A nanobody against CutA, mutation by mutation

A lone tryptophan, set in a strand, stood out at a site otherwise built mostly from helices and loops. The target was the divalent-cation tolerance protein CutA from Verrucomicrobiota, and the binder was a nanobody. Every structure and outcome here was predicted by a model, and none was tested at the bench.

Target sequence: MKLALTTFATQEEAAAVVRQLLEERVIACGTILPPARSLYVWHGKVEDSTESVVLLKTGASRLDDLRERLLALHPYDTPEFVVLDPETASPAYLAWVRQSCGE

Starting nanobody: QVQLVESGGGLVQAGGSLRLSCAASGFTSPILSMAWYRQAPGKEREWVAAIYIGDDSIKYADSVKGRFTISRDNAKNTVYLQMNSLKPEDTAVYYCYVLAKYKYWGQGTQVTVSA

Numbering runs sequentially along each chain, with no antibody scheme. Mutations were always in the nanobody, and each mutant was made from the running best, initially the starting design, which the model could not place confidently on CutA.

1. Leu32Ile in CDR1 came together with Tyr97Ser in CDR3, and neither original residue had contacts that could be trusted. Per the model, binding moved downward relative to the running best. The mutant also lacked a reliable pose. One mutation shifted a branch in an aliphatic side chain and the other removed an aromatic ring, but their effects could not be separated.

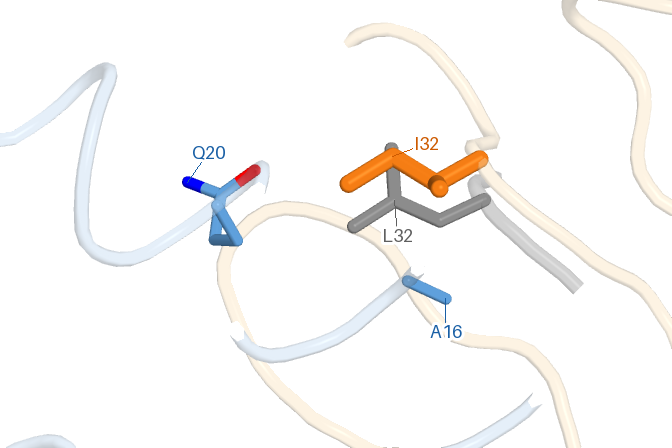
Leu32Ile near target Ala16 and Gln20, with the old side chain gray, the new one orange and the target's residues blue. Each close-up shows one of several predicted models, with close polar atoms joined by dashes; only those that persist from model to model count as bonds in the text.

2. Leu99Gln put an amide in place of a CDR3 leucine whose partners were undefined. Against the running best, this variant was predicted to bind more weakly. Its placement remained uncertain, so a preference for a hydrophobic side chain here was only an inference.

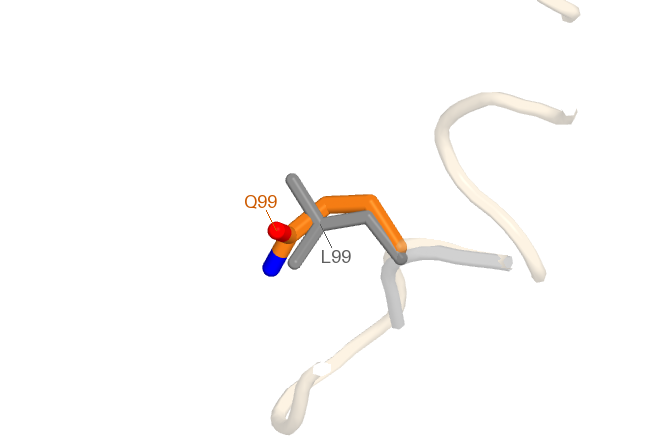
Leu99Gln, with the old binder laid onto the new pose and no target residue close enough to draw.

3. Tyr52Lys in CDR2 and Tyr102Thr in CDR3 replaced two tyrosines, neither with an established contact. Per the model, the pair probably impaired recognition of the target. No convincing docking emerged, and the cost could have come from either lost ring or from the added positive charge.

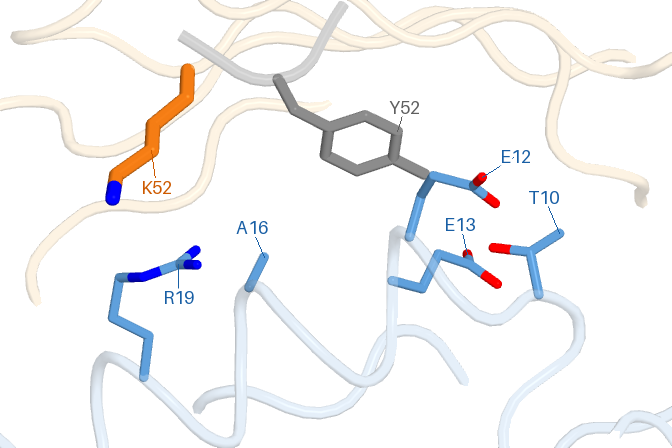
Tyr52Lys beside target Thr10, Glu12, Glu13, Ala16 and Arg19.

4. Tyr97Asn changed only the CDR3 tyrosine, whose position against CutA was unresolved. Predicted binding fell below that of the running best. The complex was still poorly defined, but asparagine keeps hydrogen-bonding ability while giving up reach and a broad flat face, so one of those may have mattered.

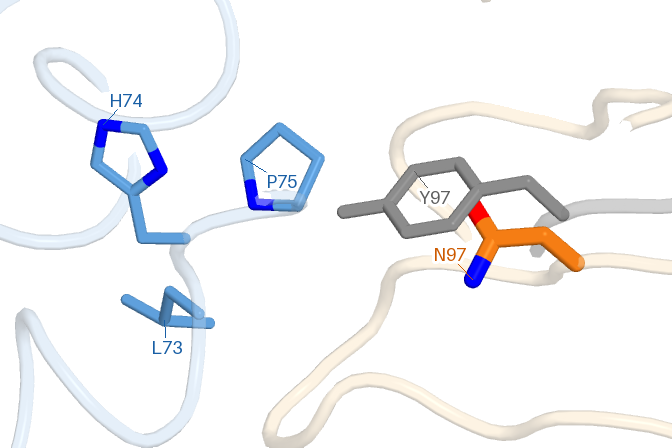
Tyr97Asn beside target Leu73, His74 and Pro75.

5. Tyr97Ala cut the same unplaced tyrosine back to a methyl group. This variant was expected to bind more weakly than the running best, and again there was no dependable pose. With serine, asparagine and alanine all appearing in poorer mutants, the position seemed to need the large aromatic side chain, whether or not the substitute was polar.

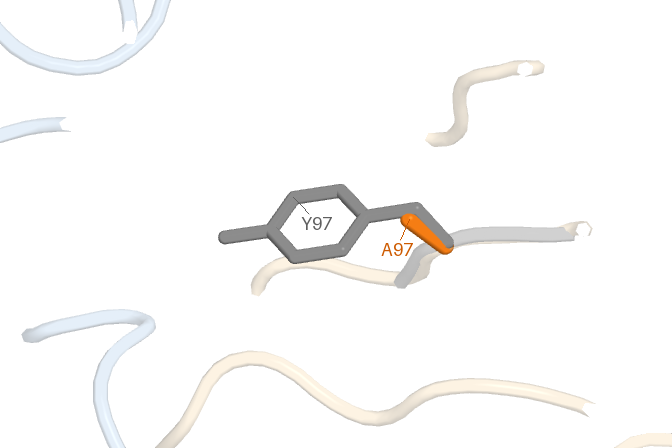
Tyr97Ala, with the old binder laid onto the new pose and no target residue within drawing range.

6. Leu32Asp brought a carboxylate into CDR1, where the leucine had no assignable partner. The model suggested that this probably impaired recognition. No trustworthy contacts were available to explain it, though a short charged group is generally costly wherever a leucine would be shielded from water. The starting design remained the running best.

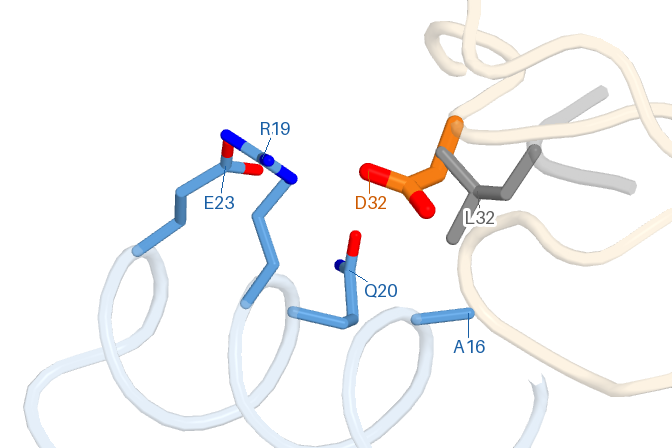
Leu32Asp near target Ala16, Arg19, Gln20 and Glu23.

7. Lys101Glu reversed a charge in CDR3, at a lysine with no reliably modelled contacts. Per the model, binding moved upward, and the mutant became the running best. The nanobody now had a credible pose, with the backbone of Glu101 hydrogen-bonded to target Arg69. Since that bond did not use the side chain, the likely benefit was electrostatic: removing a positive charge and adding a negative one could have eased the loop's approach to the arginine.

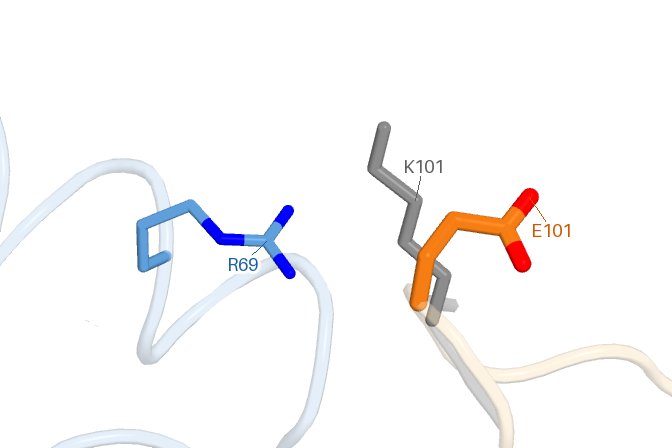
Lys101Glu beside target Arg69.

8. Ala100Arg enlarged the neighboring CDR3 residue, which had only grazed target Leu73. The variant was predicted to bind far more weakly than the running best. The defined pose disappeared. Arginine may have been too bulky for this spot, or may have restored an unwelcome positive charge to the part of the loop near target Arg69.

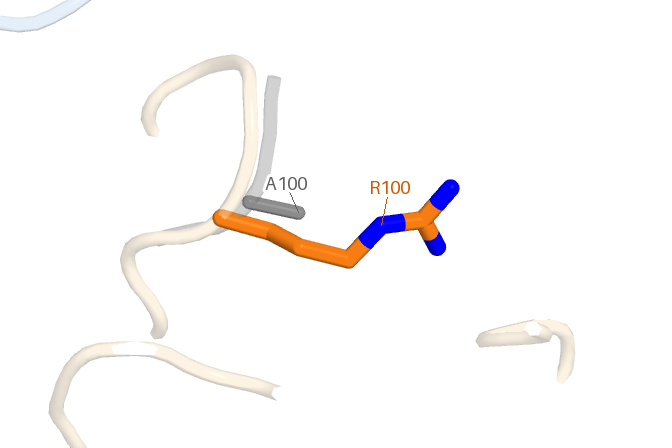
Ala100Arg, with no target residue near enough to be shown.

9. Asp55Glu lengthened a CDR2 side chain that had formed a salt bridge with target Arg19. Per the model, it probably enhanced recognition, and it was carried forward. Yet Glu55 made only glancing contacts with target Glu12, Ala15, Ala16 and Arg19, and the salt bridge was absent from this structure. The contacts did not explain the gain.

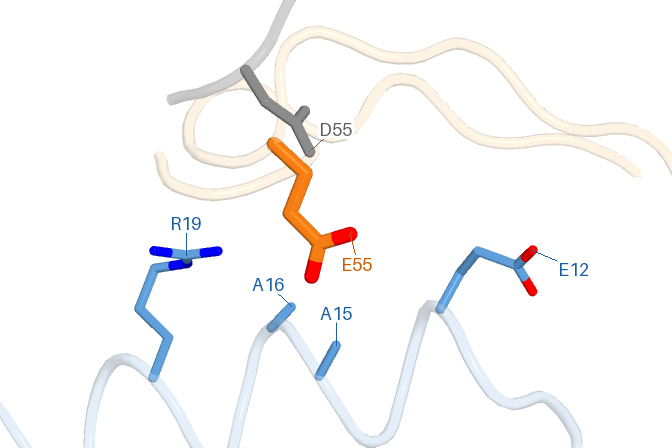
Asp55Glu among target Glu12, Ala15, Ala16 and Arg19.

10. Tyr52Asn removed a CDR2 ring that had rested against target Glu12 and Glu13. Computed binding dropped sharply relative to the running best. Asn52 merely brushed target Glu12 and Ala16, and new packing between nanobody Leu99 and target Ala16 did not make up the difference. Glutamates have nonpolar stems that a ring can cover, and the small amide probably left that surface unfilled.

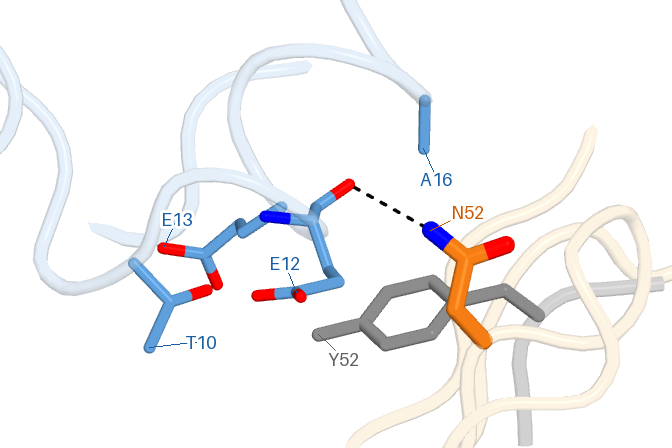
Tyr52Asn facing target Thr10, Glu12, Glu13 and Ala16.

11. Glu55Phe substituted an aromatic ring for the glutamate that lay lightly against target Glu12, Ala15, Ala16 and Arg19. The variant and the running best were predicted to bind about equally, so Glu55 stayed. Phe55 packed against target Ala15, Ala16 and Arg19. Added nonpolar contact may have offset the loss of charge complementarity; either way, an acid was not essential here.

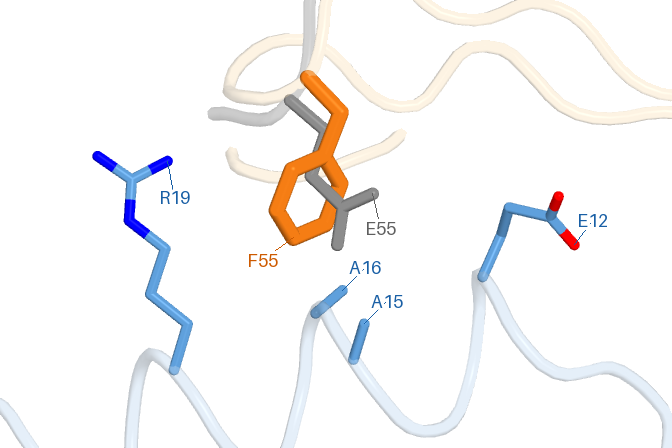
Glu55Phe among target Glu12, Ala15, Ala16 and Arg19.

12. Tyr52Phe took only the hydroxyl from the ring lying on target Glu12 and Glu13. In the model this probably enhanced recognition, and the mutant became the running best. Phe52 packed against the same glutamates. The ring was apparently the useful part, while the hydroxyl may have been crowded or stripped of water without a good partner.

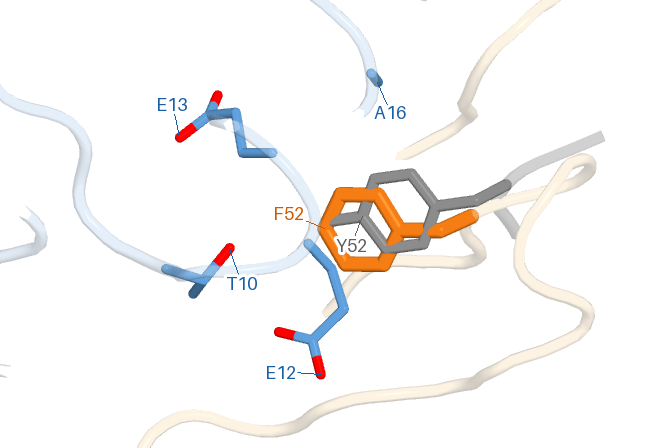
Tyr52Phe facing target Thr10, Glu12, Glu13 and Ala16.

13. Lys59Tyr replaced a CDR2 lysine that had lain against target Glu12. Per the model, binding moved steeply downward, and the nanobody could no longer be docked with confidence. Although the lysine's contact had been packing and not a salt bridge, its positive charge and flexibility probably suited this acidic spot better than a rigid, neutral ring.

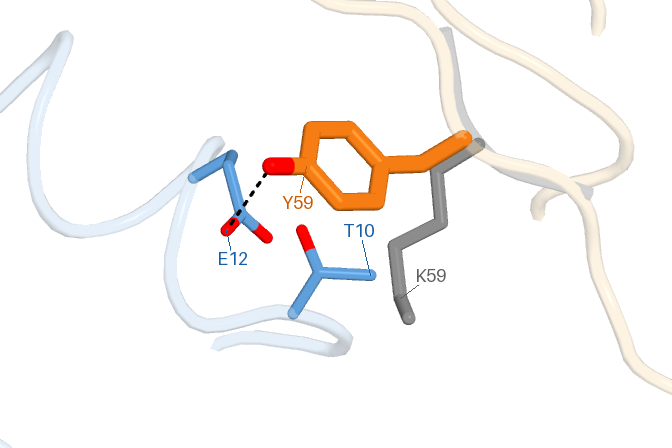
Lys59Tyr near target Thr10 and Glu12.

14. Gly54Val in CDR2 came with Tyr102Asn in CDR3. The glycine had made no consistent contact, while the tyrosine had packed against target Ala72. This variant was predicted to bind more tightly than the running best, and both mutations were kept. Val54 packed against target Arg19, Asn102 hydrogen-bonded to target Arg69, and nanobody Leu99 settled onto target Ala16. Valine can cover an arginine's aliphatic stem and asparagine can accept a bond from its guanidinium, so either could have helped; neither was tested alone.

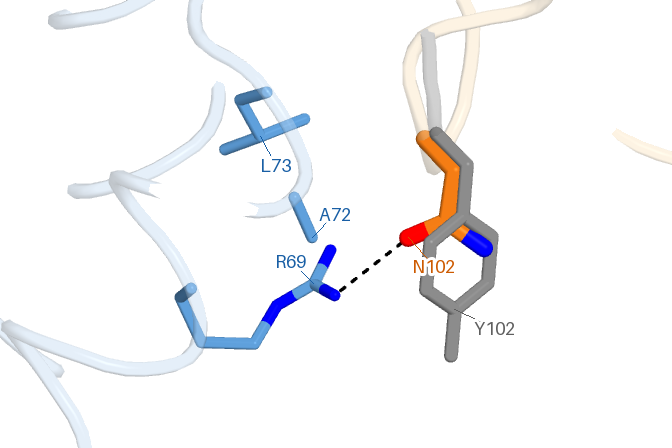
Tyr102Asn beside target Arg69, Ala72 and Leu73.

15. Phe52His exchanged the ring on target Glu12 and Glu13 for a smaller, polar one. Per the model, this probably impaired recognition severely. His52 still packed against both glutamates, so the contacts alone did not account for the loss. Taken with asparagine, tyrosine and phenylalanine, the result suggested that the position rewarded a large hydrophobic face, despite its acidic neighbors.

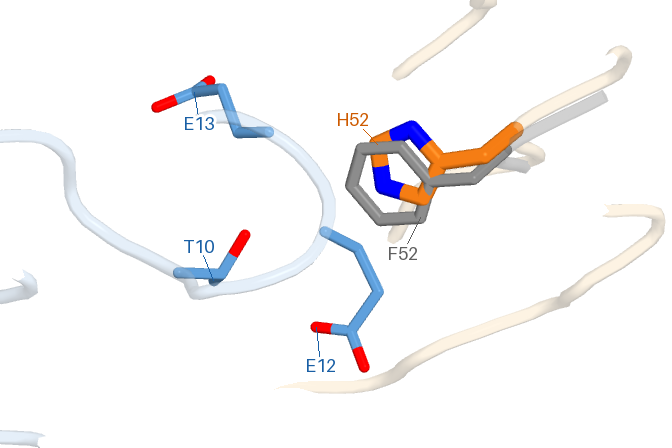
Phe52His facing target Thr10, Glu12 and Glu13.

16. Ser33Ile in CDR1 was combined with Ala100Ser in CDR3. Ser33 had no persistent partner, and Ala100 had just reached target Gln20 and Leu73. Predicted binding declined, and neither mutation was kept. Ile33 packed against target Glu13 and Ala16, while Ser100 skimmed Leu73. Elsewhere, nanobody Tyr97 lost its hydrogen bond to the backbone of target Leu73, Leu99 left target Ala16, and Lys103 stopped packing against Leu73. The bulkier isoleucine may have displaced CDR3, but the serine could also have been responsible.

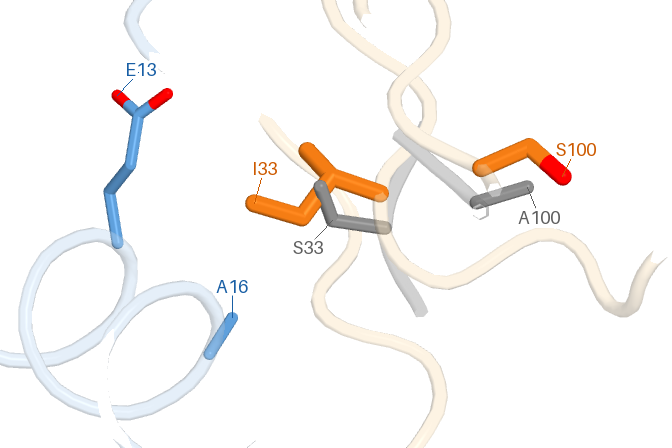
Ser33Ile and Ala100Ser, with target Glu13 and Ala16.

The best design overall was mutant 14, carrying Tyr52Phe, Gly54Val, Asp55Glu, Lys101Glu and Tyr102Asn. It was predicted to bind far better than the start, with a moderately confident interface.

Final nanobody: QVQLVESGGGLVQAGGSLRLSCAASGFTSPILSMAWYRQAPGKEREWVAAIFIVEDSIKYADSVKGRFTISRDNAKNTVYLQMNSLKPEDTAVYYCYVLAENKYWGQGTQVTVSA

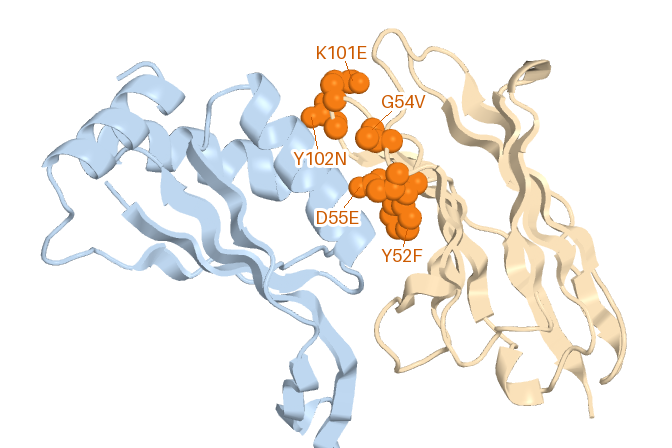
The final complex, with the target pale blue, the nanobody pale orange and the side chains that differ from the start as orange spheres.

Along the target helix running through Glu12 and Gln20, the predictions favored mostly nonpolar cover with charges at chosen spots. Nanobody Phe52 lay on target Glu12 and Glu13, with Lys59 also against Glu12. Leu99 covered target Ala16 and Leu32 met Gln20. Target Arg19 took packing from Val54 and, in the final structure, a salt bridge from Glu55, although phenylalanine had served about as well there.

Around target Arg69 and the following loop, the predictions favored hydrogen-bonding partners. Nanobody Glu101 and Asn102 engaged Arg69. Lys103 bonded to the backbone of target Leu71, Ala72, His74 and Tyr76, and Tyr97 bonded to the backbone of Leu73 while packing against Pro75. The framework contributed too, though it was never varied: Tyr37 hydrogen-bonded to target Glu13 and joined Trp105 on Pro75, Trp47 met target Thr10, and Glu44 lay against the site's tryptophan, Trp42.

For a binder in this pose, then, the predictions favored a hydrophobic ring at 52, lysine at 59, tyrosine at 97, leucines at 32 and 99, a small residue at 100 and an acid at 101. They argued against asparagine or histidine at 52, tyrosine at 59, shrinking 97, aspartate at 32, glutamine at 99, and long positive side chains at 100 or 101.